Target, the prophage baseplate assembly protein GpW from Enterobacterales: MSTGYTGMNHAGYGTLTDIDHLNQSITDIILTPEGSRVMRREYGSNLPALLDSPANEITRLRCMSAAVIAITRWEPRVAINSVDLTWRNNGSAVLSMSYLIVSTMQSASISVDIQGGKDADN

Starting binder, an antibody Fv: VH: QVQLLESGGKLVKPGGSLRLSCAASGFTFSDYSMIWIRQAPGKGLEWISYISKKGTLTIYADSLMGRFTISRDNAKNSLYLQMNSLRTEDTAVYYCARVRGGYRGGRPTAYIVDHWGQGTLVTVSS VL: DIVMTQSPLSLPVTPGEPASISCRSSQSLVTSNGDNSLEWYLQKPGQSPQLLIYLASNRASGVPDRFSGSGSGTDFTLKISRVEAEDAGVYYCMQPYYVPITFGGGTKVEIK

Computed backbone of the complex, before any changes:
């Protein structure tokens, strides 16, 4: 009857360490440029490459879409509630995401600083 | 000597907003996750929110998500709680506390809440 | 949510006598590393809670050895071998393993 009850069938209580690990996985997906992994060329997101484009509303929407696509593909344990991207003065951006952990129905939020593709992380 | 000192608690009207601060000293603030806990007068303890060491992960108690925002400024050794749309049932002493543990070289460790601040009183009343 | 149930709710104690407080969790608190993720706190009147015991059985720094914690899984006990006047207050158990973090309802220890 209610769709809200379907996700509760195997709901366990989420642990703080599992949520921290999940946060690290999401961050890694977003910050890893697609094609940069030798054994997983599809892994990652197009978001670092998109930050080479001008900081405007079209680029913002493309980045938000790229984040949703990458997380949906590579992190099935979460359901995204919302995503937003805010530009910084130094050519980087902050991606903010609110999500639900499917197995536990616990909500969490993540904030990821993203540098352009040329200055990507170590 | 680890010290946590909350401030900003005061009397506010329902629907109002208030920002609490927690000043940390005596330890490397950026090495620790932080939480907020509250205690209504004469009542037990209630966890409110969690923030990771770098501030990238935030988690809220279900009933408070959307009204409260946890944040930190590691350069200022400070933790914050922004409270909006306050209700009379938010009346409480608010504590910050630090959390030891998490991951160590990719391996999980037990989380330990080891130090609490002195608390700051928030009163929401007409 | 993990429910933490303490007993008794109130515990009057004669100075010098032992005291024992029980905490039961609605689900096992054993972590993947085999630790029992349970803490005990004392909140003296007008003060913030102070950590007594972490990981079910380890005394925090500066806590007298008359305090001891034991138990595993879902059943935990805090013991005070000889209660002193300064031990009066409300004792809480707490689990920081599952989200949401949850506390027991408290046990008020009174000195008679």

Binder residues carry H: or L: for the heavy or light chain, each numbered sequentially, and unprefixed residues belong to the target. Every structure and binding outcome here was computed, not measured.

The site comprised a loop, a helix and a strand edge. CDR-L3 lay along the loop at Tyr13 to Thr15. On the helix, H:Tyr50 and H:Tyr111 touched Leu16 and hydrogen-bonded to Asp20, while H:Leu57 and H:Ile59 met Ile19. The CDR-H2 backbone paired with the strand at Ser109 and Ser111. Each trial compared one mutation with its parent, the best design up to that point.

Trial 1, L:Tyr97Trp, gave a loss in predicted affinity. The CDR-L3 tyrosine had rested against Thr15 and formed a backbone hydrogen bond with Leu16. The variant could not be placed reliably, so the indole's extra bulk was only a possible cause.

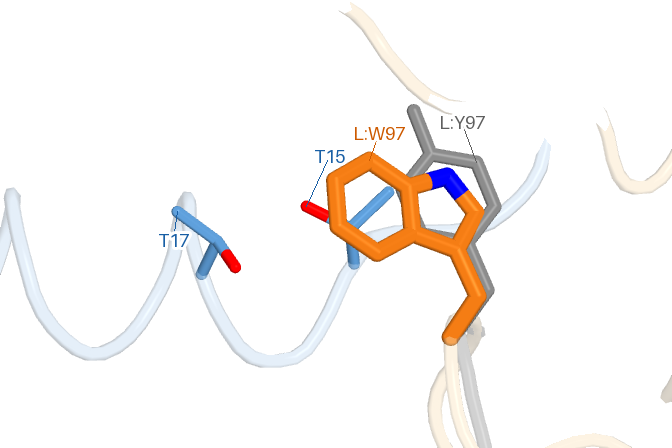
L:Tyr97Trp beside Thr15 and Thr17, with the old side chain gray, the new one orange and target residues blue. Each close-up shows one of several predicted models, with close polar atoms joined by dashes; the text counts only contacts that most of the models share.

Trial 2 put H:Thr56Leu into CDR-H2 and greatly weakened modelled binding. Threonine had bridged helix and strand, hydrogen-bonding to Asn23 while touching Ser111 and pairing with its backbone. Leucine lacks both the hydroxyl and the beta branching that suits an extended backbone. Either could have mattered, but the variant yielded no dependable structure.

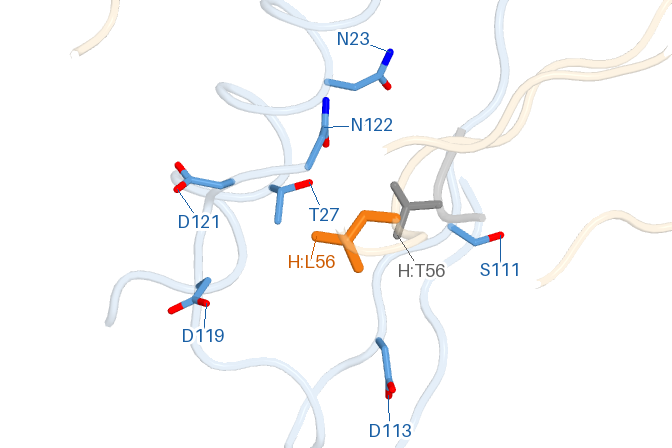
H:Thr56Leu, with target residues including Asn23, Thr27 and Ser111.

In trial 3, L:Tyr97Leu moved predicted binding neither up nor down appreciably. Leucine preserved the Thr15 contact and the backbone bond to Leu16, suggesting that neither required an aromatic ring. The starting design remained the parent.

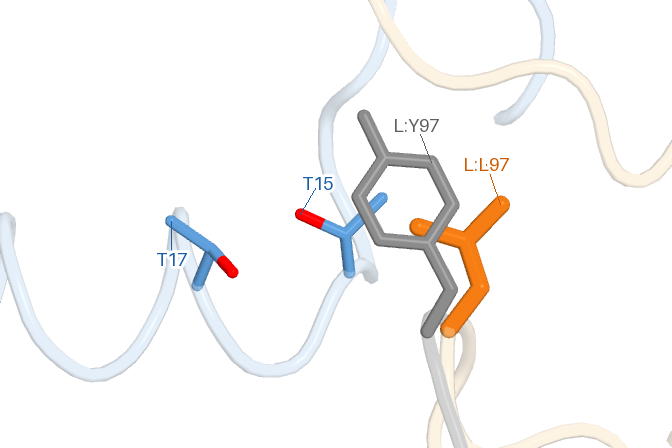
L:Tyr97Leu beside Thr15 and Thr17.

Against that parent, trial 4's H:Ser52Asn ranked far higher for predicted binding and was carried forward. Serine at this CDR-H2 position had only grazed Asp20, and asparagine brushed both Asp20 and Asn23. The longer amide may have complemented this polar patch of helix better, although such light contacts did not explain the size of the gain.

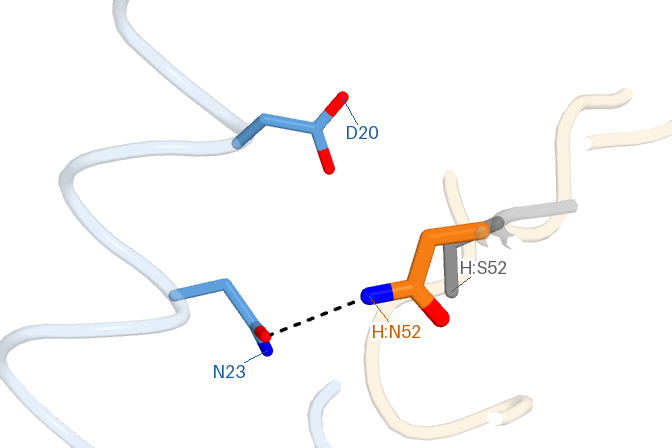
H:Ser52Asn near Asp20 and Asn23.

Trial 5 applied L:Tyr97Trp to the new parent, and computed binding was sharply reduced. This time the variant could be placed, and tryptophan made the same contacts with Thr15 and Leu16 as tyrosine. The larger ring may have been awkward to accommodate, but the contacts revealed no cause.

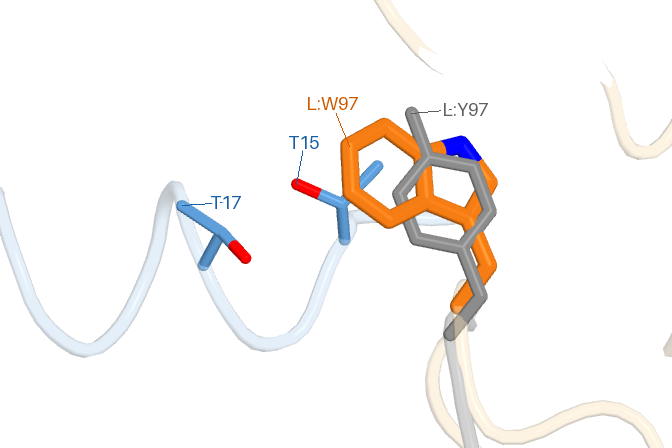
L:Tyr97Trp in the H:Asn52 background, beside Thr15 and Thr17.

Trial 6, L:Tyr97Phe, gave roughly the parent's predicted affinity and was not retained. The Thr15 and Leu16 interactions survived, although H:Tyr111 lost a contact with Thr17. As with leucine, the result suggested that the tyrosine hydroxyl contributed little here.

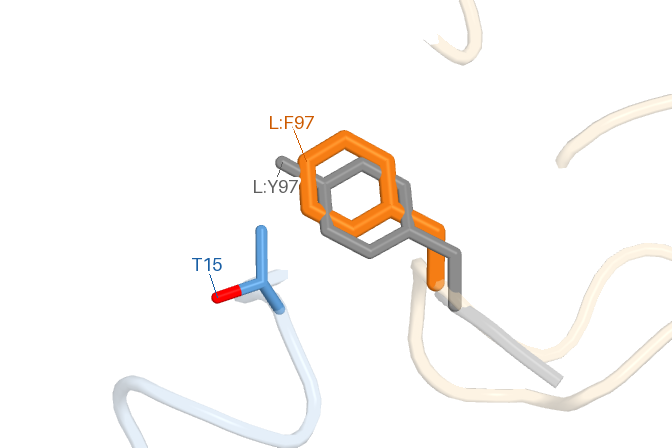
L:Tyr97Phe beside Thr15.

Trial 7 introduced H:Thr58Gln into CDR-H2 and strengthened modelled binding. Threonine had contributed a backbone hydrogen bond with Ser109. Glutamine kept that bond, lay against Ser109 and added a hydrogen bond to Ser111. Its longer, neutral side chain probably suited the reach between these serines, which share one face of the strand. The mutation joined H:Ser52Asn in the parent.

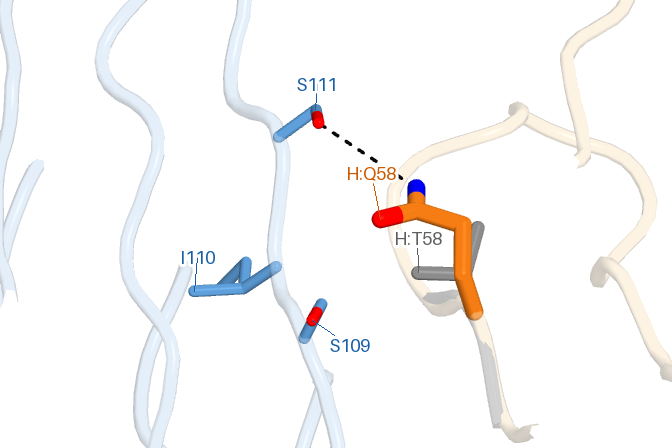
H:Thr58Gln alongside Ser109, Ile110 and Ser111.

In trial 8, H:Leu57Ala moved predicted binding steeply downward. Leucine had spanned Ile19, Asp20 and Asn23 on the helix, whereas alanine reached only Asn23. The hydrogen bonds from H:Tyr50 to Asp20 and from H:Thr56 to Asn23 also disappeared. New bonds to the strand, from H:Gln58 to Ser109 and from the H:Tyr60 backbone to Ser107, apparently could not offset the loss on the helix.

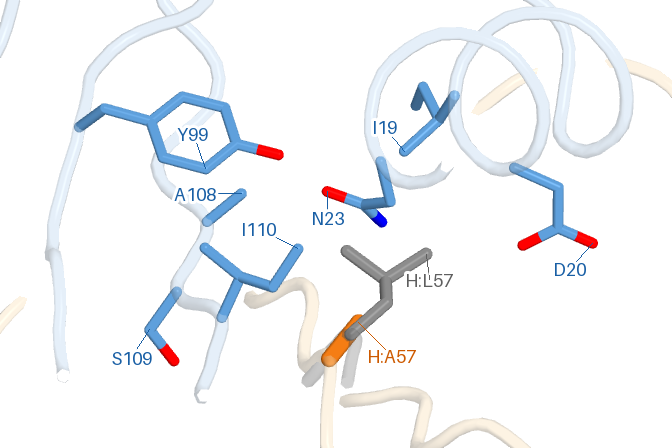
H:Leu57Ala, with target residues including Ile19, Asp20 and Asn23.

Compared with the parent, trial 9's H:Leu57His ranked far lower for computed binding. Histidine kept Ile19 and Asn23, reached Ile110 and hydrogen-bonded to Tyr99, but no longer covered Asp20. H:Thr56 lost its bond to Asn23, and H:Gln58 its bond to Ser111. A polar ring seemed a poor substitute for leucine in this partly hydrophobic space.

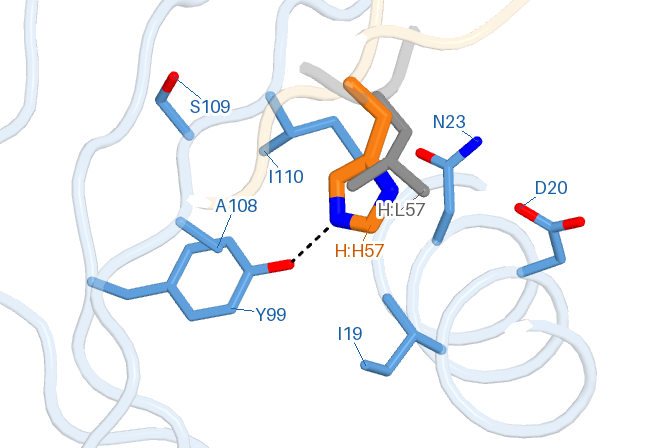
H:Leu57His among Ile19, Asp20, Asn23, Tyr99 and Ile110.

After H:Ile59Thr in trial 10, predicted binding was reduced. The CDR-H2 isoleucine had leaned on Ile19, while threonine instead touched Ala108 and hydrogen-bonded to the Ser107 backbone. The nonpolar contact with the helix was probably worth more than the polar one that replaced it.

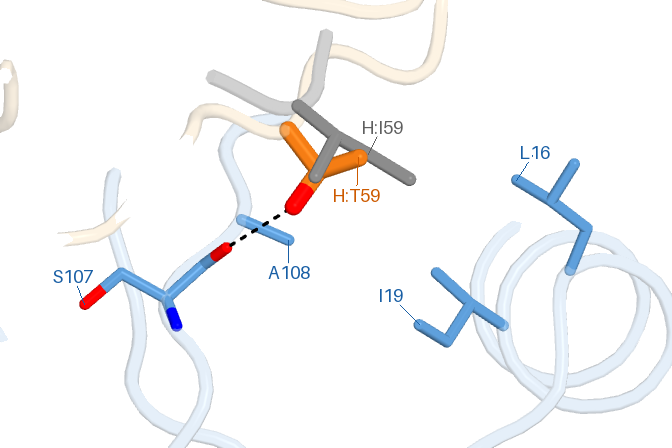
H:Ile59Thr near Leu16, Ile19, Ser107 and Ala108.

Trial 11, H:Leu57Tyr, brought a loss in predicted affinity. Tyrosine retained leucine's partners, added Ile110 and hydrogen-bonded to Asp20. However, H:Tyr50 lost its own bond to Asp20, and H:Thr56 again lost its bond to Asn23. Keeping the helix covered may explain why the penalty was milder than with alanine or histidine, while the bulky ring appeared to unsettle its neighbours.

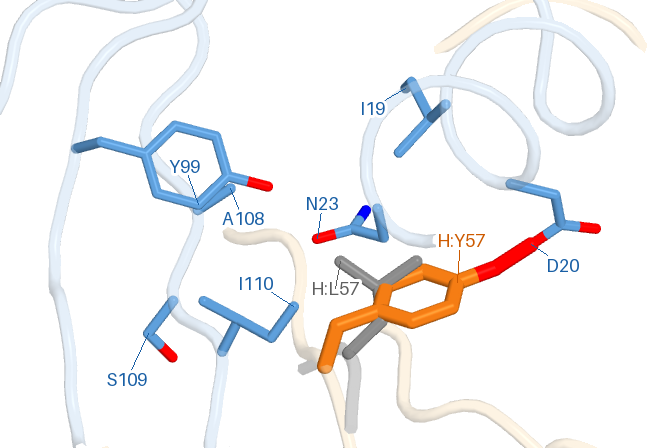
H:Leu57Tyr among Ile19, Asp20, Asn23, Tyr99 and Ile110.

Trial 12 placed L:Tyr98Gln in CDR-L3 and severely weakened modelled binding. Tyrosine had lain against Tyr13 and Thr15, whereas glutamine touched Gly14 and Thr15. L:Ile2 and L:Gln27 also lost contact with Tyr13, and H:Gln58 lost its bond to Ser111. The binder's aromatic ring may have held Tyr13 where the rest of the light chain could meet it.

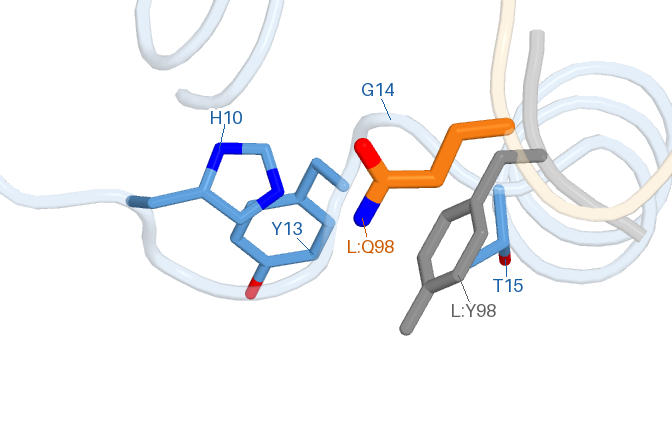
L:Tyr98Gln near His10, Tyr13, Gly14 and Thr15.

In trial 13, H:Lys53Ser moved predicted binding upward, and the variant became the parent. Neither lysine nor serine made a persistent target contact from this CDR-H2 position. The contacts therefore left the gain unexplained, though an indirect effect on loop shape or charge was possible.

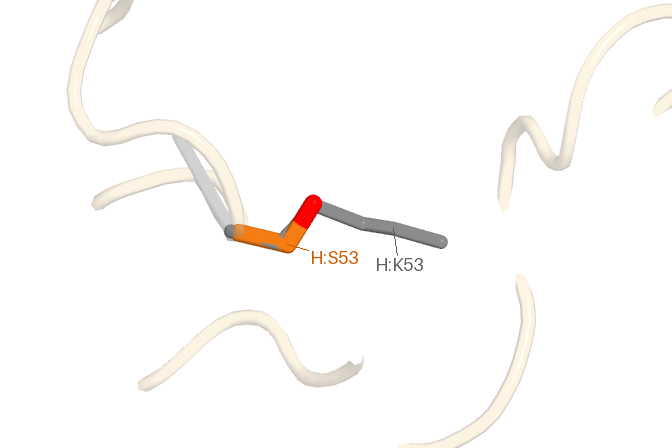
H:Lys53Ser, with no target residue close enough to be drawn.

Set against this parent, trial 14's H:Gln58Asp ranked far lower for predicted binding. Aspartate kept the backbone pairing and contact with Ser109 but lost the hydrogen bond to Ser111. It was probably too short to reach, as threonine may have been, and partly burying its charge could have added a cost.

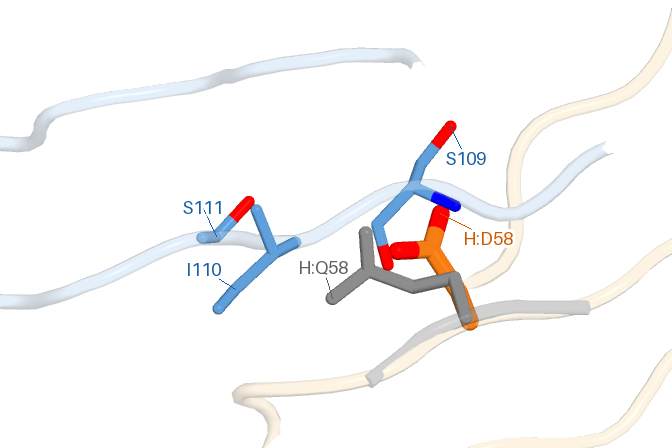
H:Gln58Asp alongside Ser109, Ile110 and Ser111.

After H:Ile59Arg in trial 15, computed binding was greatly reduced. No trustworthy arrangement of the complex emerged to show what replaced isoleucine's contact with Ile19. A long, charged side chain plausibly suited that nonpolar spot poorly, in line with the threonine result.

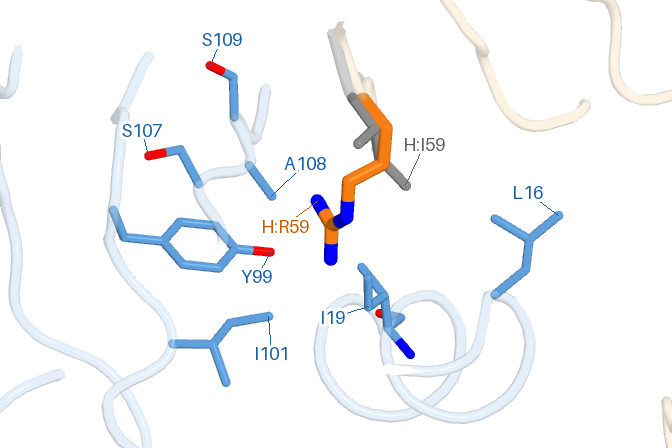
H:Ile59Arg laid onto the parent's pose, with target residues including Leu16, Ile19, Tyr99 and Ala108.

Trial 16, H:Tyr103Phe, left predicted affinity about level and was not retained. Both rings rested on Asp20, His21 and Gln24. This CDR-H3 tyrosine had hydrogen-bonded to the Thr17 backbone in the starting design, but the parent already lacked that bond, which may be why the hydroxyl was dispensable.

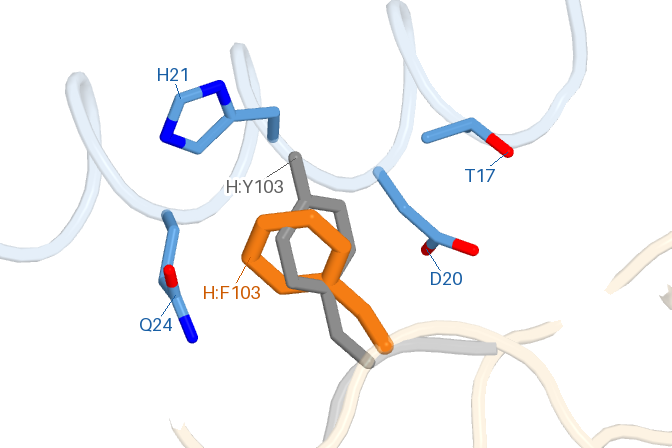
H:Tyr103Phe near Thr17, Asp20, His21 and Gln24.

The best design carried H:Ser52Asn, H:Lys53Ser and H:Thr58Gln, all in CDR-H2. Its interface was modelled with confidence, and it ranked far above the start for predicted binding.

Final sequence: VH: QVQLLESGGKLVKPGGSLRLSCAASGFTFSDYSMIWIRQAPGKGLEWISYINSKGTLQIYADSLMGRFTISRDNAKNSLYLQMNSLRTEDTAVYYCARVRGGYRGGRPTAYIVDHWGQGTLVTVSS VL: DIVMTQSPLSLPVTPGEPASISCRSSQSLVTSNGDNSLEWYLQKPGQSPQLLIYLASNRASGVPDRFSGSGSGTDFTLKISRVEAEDAGVYYCMQPYYVPITFGGGTKVEIK

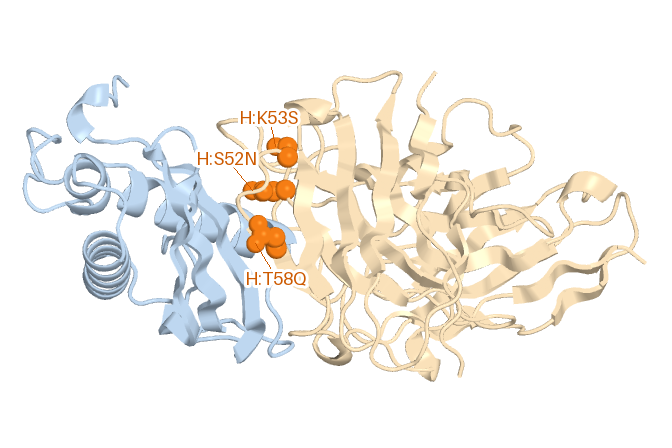
The whole final complex, with the target pale blue, the binder pale orange and the side chains that differ from the start as orange spheres.

Overall, the predictions favored a binder that paired its backbone with the target's loop and strand while covering the helix with hydrophobic side chains. Against Ile19 they favored aliphatic H:Leu57 and H:Ile59. Around these, the best design kept hydrogen bonds from H:Thr56 to Asn23 and from the untested H:Tyr50 and H:Tyr111 to Asp20. Neutral amides were preferred at H:52, near Asp20 and Asn23, and at H:58, within reach of Ser111. Serine was preferred to lysine at H:53. On the loop, the predictions favored aromatic L:Tyr98 against Tyr13, while L:97 accepted tyrosine, phenylalanine or leucine. H:103 accepted either tyrosine or phenylalanine on the helix.

The changes to avoid, by the same predictions, were a tiny or ring-bearing residue at H:57, a polar or charged one at H:59, leucine at H:56, aspartate at H:58, tryptophan at L:97 and glutamine at L:98. A new hydrogen bond did not improve predicted binding when it came at the expense of existing contacts with the helix.